The target is a KNR4-like cell wall assembly/cell proliferation coordinating protein from the Terrabacteria group.

Target sequence: MPRLPSPFTDAPAFEPPPTDALIASIEAELGLRLPPAYIALSRLHNGGHVARNAHPAPTPTTWAEDHVGITSIAAIGRTAPFSLCGPAGNTFWITVWGYPDIGLYFADCPSAGHDLIALDYRHGDEPSVVHVDQERDYQITPLAADFPSFIAGLIDDDTFDLD

Starting minibinder: SLSLKEKYERSMRAYGKDETLEEEVRRIARRIREINPDGDREINEKLIDQRVLAFFVTSGLYDEPDLPEDMEELKEMIREELR

A model of the two together, with the target as the first chain:
Amino acid sequence: MPRLPSPFTDAPAFEPPPTDALIASIEAELGLRLPPAYIALSRLHNGGHVARNAHPAPTPTTWAEDHVGITSIAAIGRTAPFSLCGPAGNTFWITVWGYPDIGLYFADCPSAGHDLIALDYRHGDEPSVVHVDQERDYQITPLAADFPSFIAGLIDDDTFDLD
Amino acid sequence: SLSLKEKYERSMRAYGKDETLEEEVRRIARRIREINPDGDREINEKLIDQRVLAFFVTSGLYDEPDLPEDMEELKEMIREELR
Repeated sequence: MPRLPSPFTDAPAFEPPPTDALIASIEAELGLRLPPAYIALSRLHNGGHVARNAHPAPTPTTWAEDHVGITSIAAIGRTAPFSLCGPAGNTFWITVWGYPDIGLYFADCPSAGHDLIALDYRHGDEPSVVHVDQERDYQITPLAADFPSFIAGLIDDDTFDLD
Repeated sequence: SLSLKEKYERSMRAYGKDETLEEEVRRIARRIREINPDGDREINEKLIDQRVLAFFVTSGLYDEPDLPEDMEELKEMIREELR
């Protein structure tokens, strides 16, 4: 099975590698099965800032005509501020701040919470990856067919001709 | 020593956004009023604490120097906007 290239910078992971017990506990709390590739990535580097900080988008978003910005991927855990079940995690964005309950908000954009990246579970346990844009009435823009495709699709923001 | 305003606006401009900190504070306060229309003080403080943490995480400022001071400054700005 080919290994996904790491998206992360050299900065430390947000949390230690998750144990099997923690992963099971997170999945039970979320009511979702995490993608195996997300689990595999997190065992090597659990959450962190991404080096390739953009992803192509097929339609315009608040960010650009053809891409979105990404800053970090959430840890599988409960302790880091940006962890799936932590203080700025999935439950905060859905039940407190009003993002649509389509699955799992797992990556952030550099917007102070005005857009986010989510695993979209509306069509089953094999989620796609979408951008959700609070500034455009929670417009949902598809980014990738699955988590591995999303990671493989991350590119440097300098690739886009923006200024 | 950059101010919170300078840090925030630098971060937004790096992604092509011309947004002021004051505009962000007004949006946060507006959303808090929507969530808590009665203005209960304990509920507001909980919302402020949670959203301020989320702000620093999702703006890329969580690792910047002077975080405790900047968090308190943002909390007070939101409190003032809610008054």

All structures and outcomes here are computed predictions, and none has been tested experimentally.

I only have budget for variants that improve binding. Does S11I+S59L qualify, when the binder's Ser11 has no stable contact and Ser59 touches target Ala112?

It qualifies: predicted binding rises sharply, making this the current lead. Leu59 keeps the Ala112 contact, while Ile11 stays off the target. Leucine may suit that nonpolar spot better, though neither mutation is tested alone.

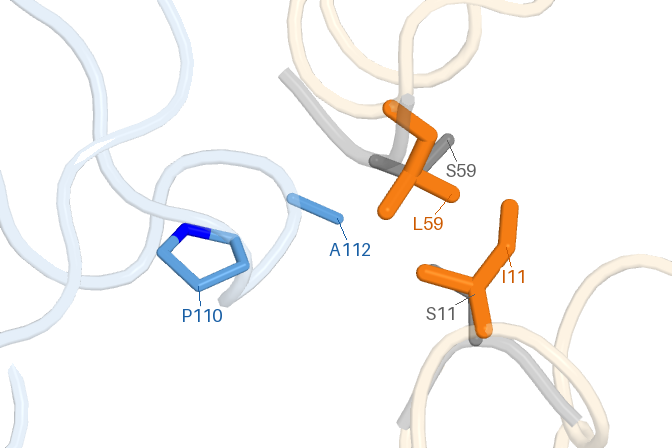
S11I+S59L with target Pro110 and Ala112; old side chains are gray, new ones orange and target residues blue. Here and below, any dashes link polar atoms that lie close in one sampled model; the text follows the consensus of the predictions, so the two can differ.

Binder Arg30 forms a salt bridge with target Glu135, and Leu53 rests on target Pro87. Is R30V+L53I a good idea or a bad one?

A bad one; predicted binding drops. Val30 loses contact, and Ile53 only grazes target Pro81, Pro87 and Ala88. The missing charge pair and looser packing may both contribute.

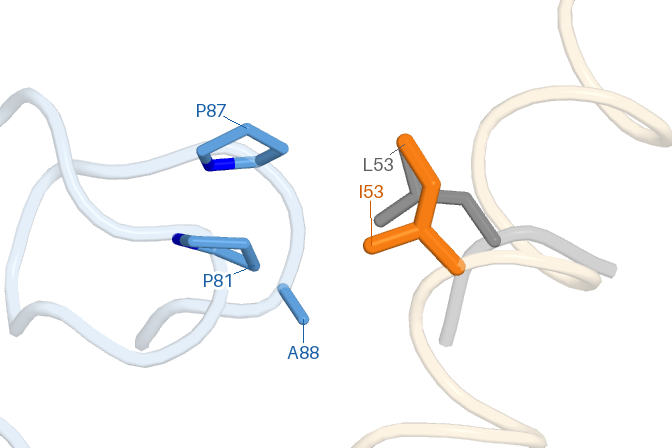
L53I with target Pro81, Pro87 and Ala88.

Should R27H+Y62V be avoided, given that binder Arg27 lies against target His114 and Tyr62 against target Pro81?

Yes, modelled binding falls. His27 hydrogen-bonds to target His114 and Gln134, but Val62 no longer reaches Pro81. Losing an aromatic ring against proline may outweigh the new bonds.

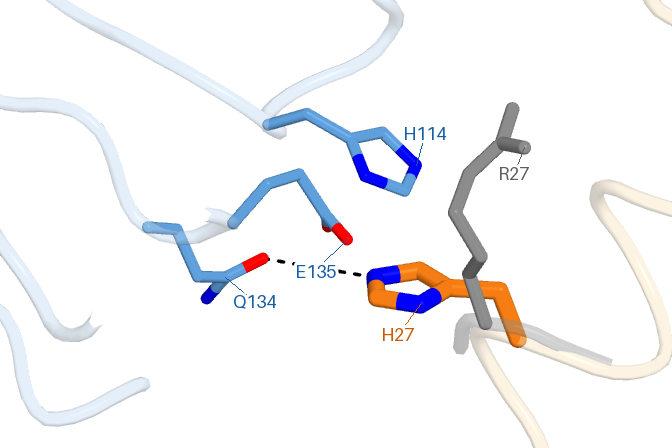
R27H with target His114, Gln134 and Glu135.

Binder Arg31 and Ile35 both touch target Trp97, and Arg31 hydrogen-bonds to its backbone and to target Tyr138. Does R31S+I35V qualify as an improvement?

It does; predicted binding goes up, and this becomes the current lead. Ser31 only brushes target Gln134 and Val35 makes no lasting contact, so local contacts don't explain the gain. Elsewhere, binder Tyr15 adds packing against target Asn53 and Gly69, perhaps because the binder settles differently.

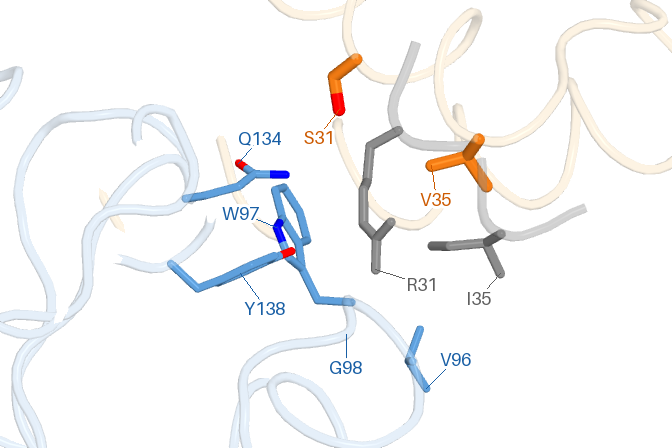
R31S+I35V with target Trp97, Gln134 and Tyr138.

Binder Lys17 touches target Trp63 and hydrogen-bonds to its backbone, while Val57 meets target Pro81, Phe82 and Ala88. K17F+V57F: good idea or bad?

Bad idea; expected binding plunges. The binder can't be placed reliably, so its new contacts are unknown. Phenylalanine may be too bulky for the space valine fills.

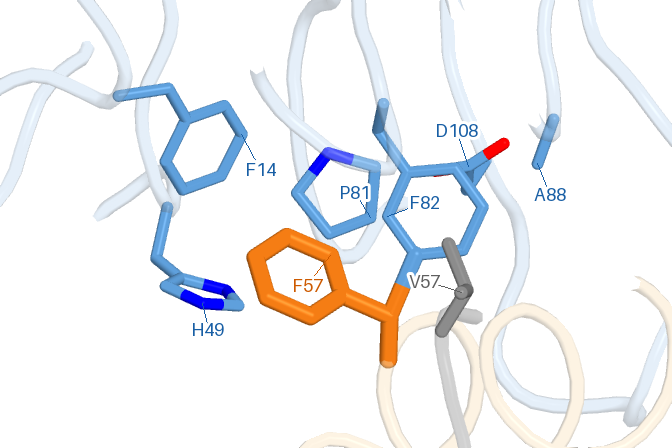
V57F with target Pro81, Phe82 and Ala88.

Binder Tyr15 nestles among target Asn53, Trp63, Gly69, Ile70 and Pro110, hydrogen-bonding to the Ile70 backbone. Binder Ala54 touches target Trp93 and Trp97. Should Y15H+A54F be avoided?

Yes, predicted binding drops steeply. His15 bonds to target Asp157 but loses Gly69 and Ile70. Phe54 leaves Trp97 and reaches other target residues, including Phe82 and Asp108. A poorly filled tyrosine site or crowding at position 54 could be responsible.

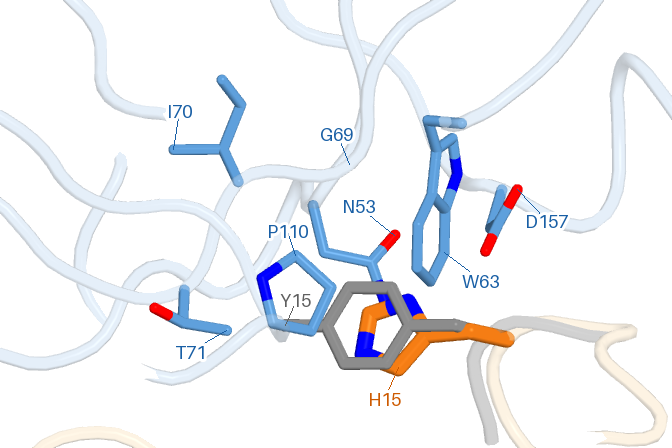
Y15H with target Trp63, Ile70 and Asp157.

Is Y15N+L53F worth the budget, replacing that same tyrosine and binder Leu53, which now touches target Phe92?

It isn't; computed binding goes down. Asn15 retains only target Trp63 and Pro110, while Phe53 spans target Pro87, Ala88 and Phe92. Losing the tyrosine's ring and hydrogen bond seems the likelier cause.

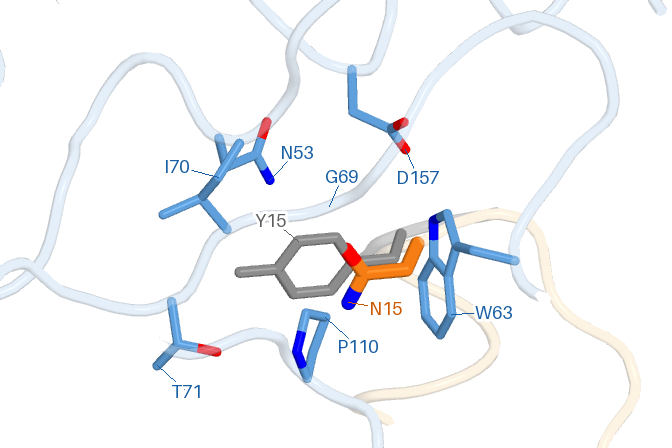
Y15N with target Trp63, Ile70 and Pro110.

Binder Arg27 touches target His114 and pairs with Glu135, and binder Gln50 lies on target Phe92 and Val96. Is R27P+Q50R a good idea?

No, predicted binding falls heavily, and no dependable bound arrangement emerges. Proline cannot keep the salt bridge and probably disrupts the binder's second helix; the long, positive Arg50 may also fit poorly.

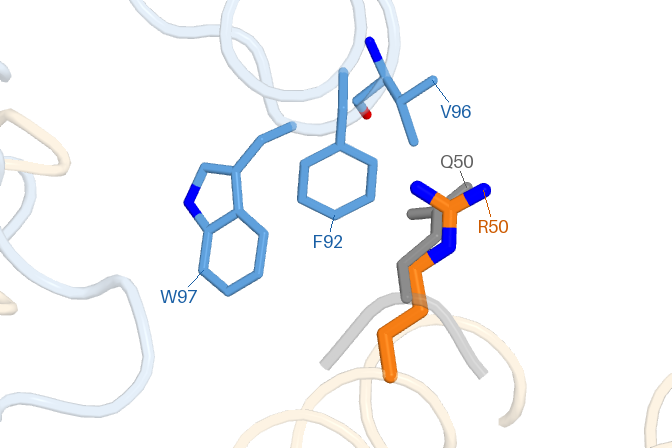
Q50R, overlaid on the current lead's pose, with target Phe92, Val96 and Trp97.

Should I avoid Q50E+L53F, where both original binder residues touch target Phe92 and Gln50 also meets target Val96?

Not necessarily; it's predicted to be neutral, and the current lead stays. Glu50, similar in shape to glutamine, keeps both contacts. Phe53 adds target Pro87 and Ala88, but binder Val57 loses target Phe82, possibly cancelling any benefit.

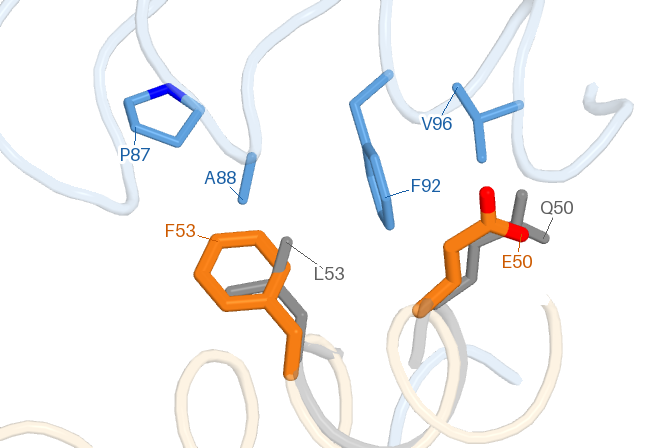
Q50E+L53F with target Pro87, Ala88, Phe92 and Val96.

With binder Tyr15 seated by target Trp63 and Ile70, and Phe55 on target Ala112, does Y15L+F55M make the cut?

It doesn't; modelled binding is far weaker, with no trustworthy pose to inspect. Both replacements are hydrophobic but lack rings, suggesting that greasiness alone is insufficient at one or both sites.

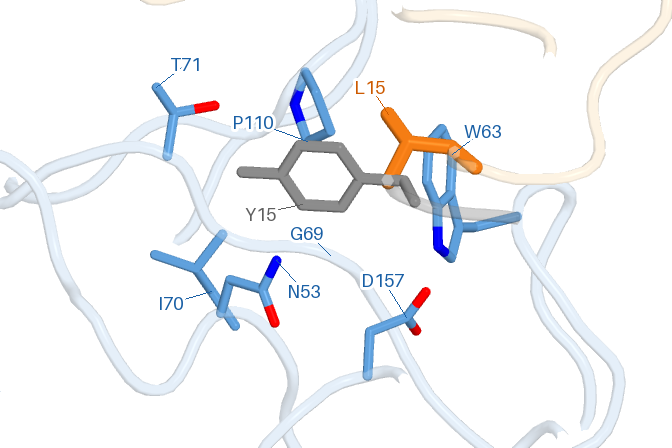
Y15L with target Trp63, Ile70 and Pro110.

Binder Tyr15 and Leu59 both lean on target Pro110. Y15R+L59S: good idea or bad?

Bad idea; predicted affinity drops sharply, and the binder's placement becomes uncertain. Flexible, charged arginine probably substitutes poorly for the ring, and serine undoes part of the first trial's change.

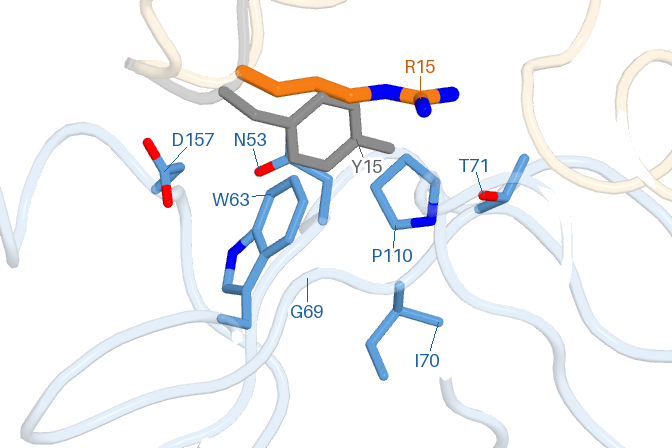
Y15R, overlaid on the current lead's pose, with target Trp63, Ile70 and Pro110.

Should V35L+Q50D be avoided, when binder Val35 has no regular partner and Gln50 sits against target Phe92 and Val96?

No, it boosts predicted binding and becomes the current lead. Leu35 remains off the target, Asp50 keeps both contacts, and binder Leu53 gains target Ala88. These small shifts explain little, although leucine generally suits a helix better than valine.

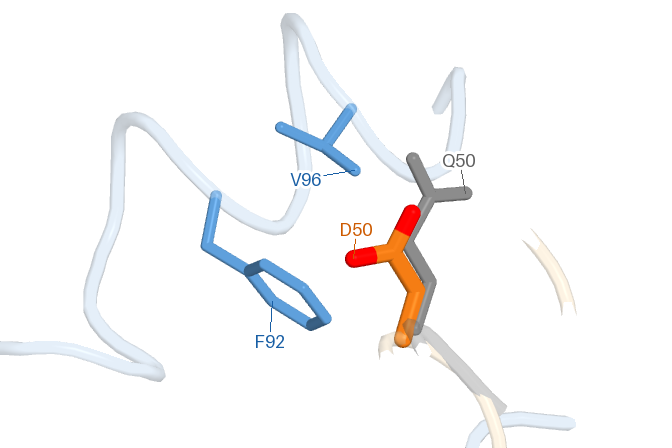
Q50D with target Phe92 and Val96.

Binder Asp50 touches target Phe92 and Val96, and Phe55 touches target Ala112. Does D50L+F55I qualify?

It doesn't; computed binding goes far down. Leu50 keeps only Phe92, Ile55 switches to target Trp97, and binder Leu53 loses its packing. Together, the mutations may unseat the binder's third helix.

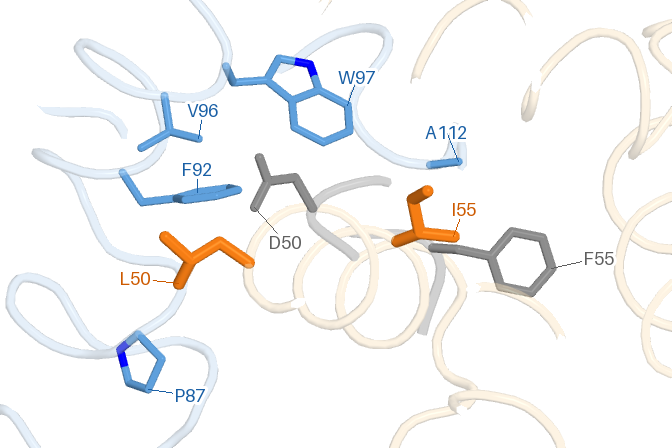
D50L+F55I with target Phe92, Val96, Trp97 and Ala112.

Binder Tyr15 hydrogen-bonds to the target's Ile70 backbone, and Glu24 to target His114. Is Y15F+E24F a good or bad idea?

Bad; expected binding drops. Phe15 preserves the ring packing but has no hydroxyl to bond with, while Phe24 trades His114 for target Ala112. Either lost hydrogen bond could matter.

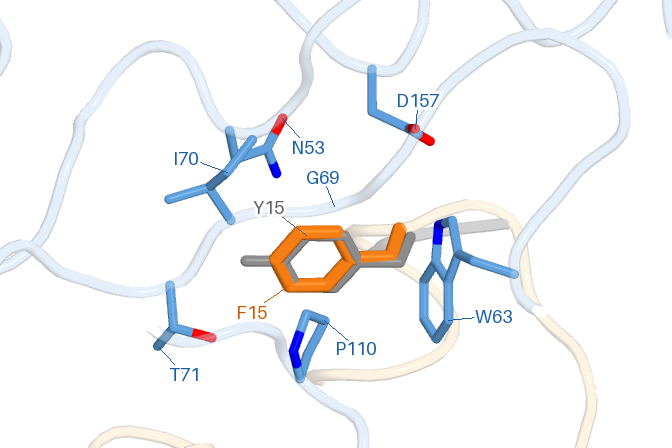
Y15F with target Asn53, Trp63 and Ile70.

Binder Leu53 meets target Ala88 and Phe92. Binder Thr58 touches target Trp93 and Asp108 and hydrogen-bonds with Thr71 and the Ala112 backbone. Should L53Y+T58I be avoided?

Yes, predicted binding falls greatly. Tyr53 shifts to target Pro87, and Ile58 adds packing but loses the hydrogen bonds. Threonine's small, polar side chain probably suits this spot better, though Tyr53 may share the blame.

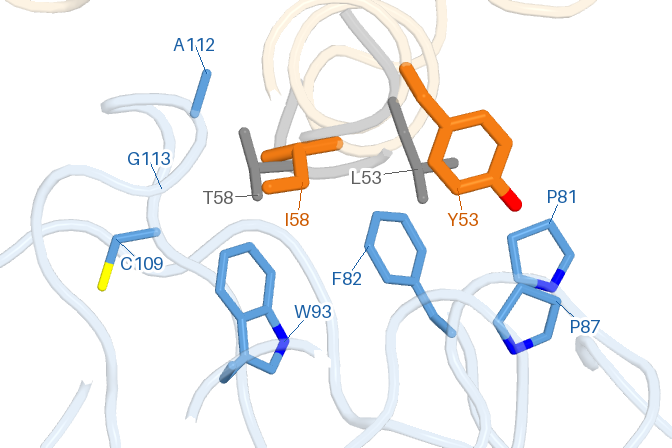
L53Y+T58I with target Phe82, Pro87, Trp93 and Ala112.

Does A14E+L53F earn a place, given that binder Ala14 just skims target Asp157 and Leu53 rests on target Ala88 and Phe92?

It doesn't; predicted binding is flat. Glu14 hardly engages target Asn53 or Asp157. Phe53 adds target Pro87 while binder Val57 again loses target Phe82, apparently an even trade. That also points to Y15N as the costly half of Y15N+L53F.

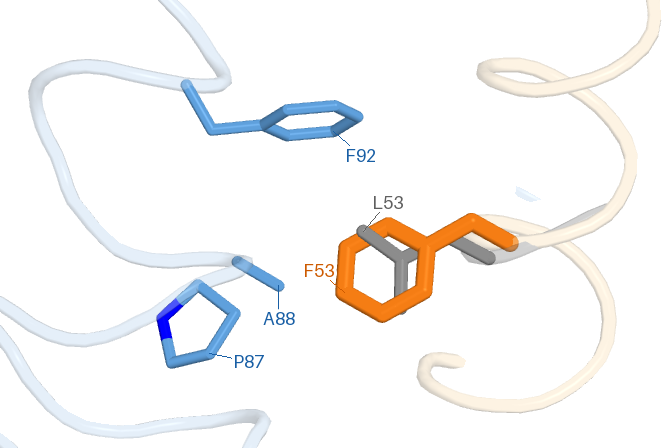
L53F with target Pro87, Ala88 and Phe92.

Which design comes out best?

The lead from the twelfth trial does. It carries S11I+R31S+I35L+Q50D+S59L relative to the start and is predicted to bind far better.

Final sequence: SLSLKEKYERIMRAYGKDETLEEEVRRIARSIRELNPDGDREINEKLIDDRVLAFFVTLGLYDEPDLPEDMEELKEMIREELR

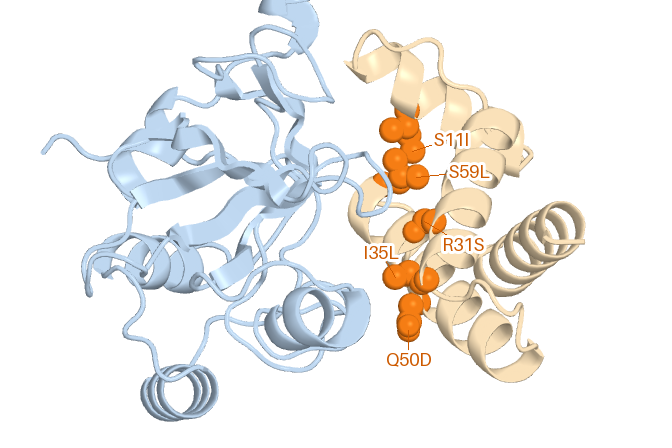
The final complex, with the target pale blue, the binder pale orange and side chains that differ from the start as orange spheres.

What does this target want from a binder?

The predictions favor tyrosine at binder position 15, with its ring against target Trp63 and Pro110 and a hydrogen bond to the Ile70 backbone. Every variant replacing it fares worse, though each carries a second mutation.

The binder's third helix supplies most of the remaining interface. The models favor a polar or acidic residue at 50 beside target Phe92 and Val96, and leucine at 53, with phenylalanine tolerated. They also favor small Ala54 against target Trp93 and Trp97, aromatic Phe55 on target Ala112, compact Val57 by target Phe82, hydrogen-bonding Thr58 and nonpolar Leu59 on target Pro110. Around these, binder Glu24 and Arg27 offer polar partners to target His114 and Glu135, and binder Lys17 and Tyr62 cover target Trp63 and Pro81.

The predictions argue against proline within a helix, bulky rings at binder positions 54 and 57, and trading the hydrogen bonds of Tyr15, Glu24 or Thr58 for hydrophobic contact alone.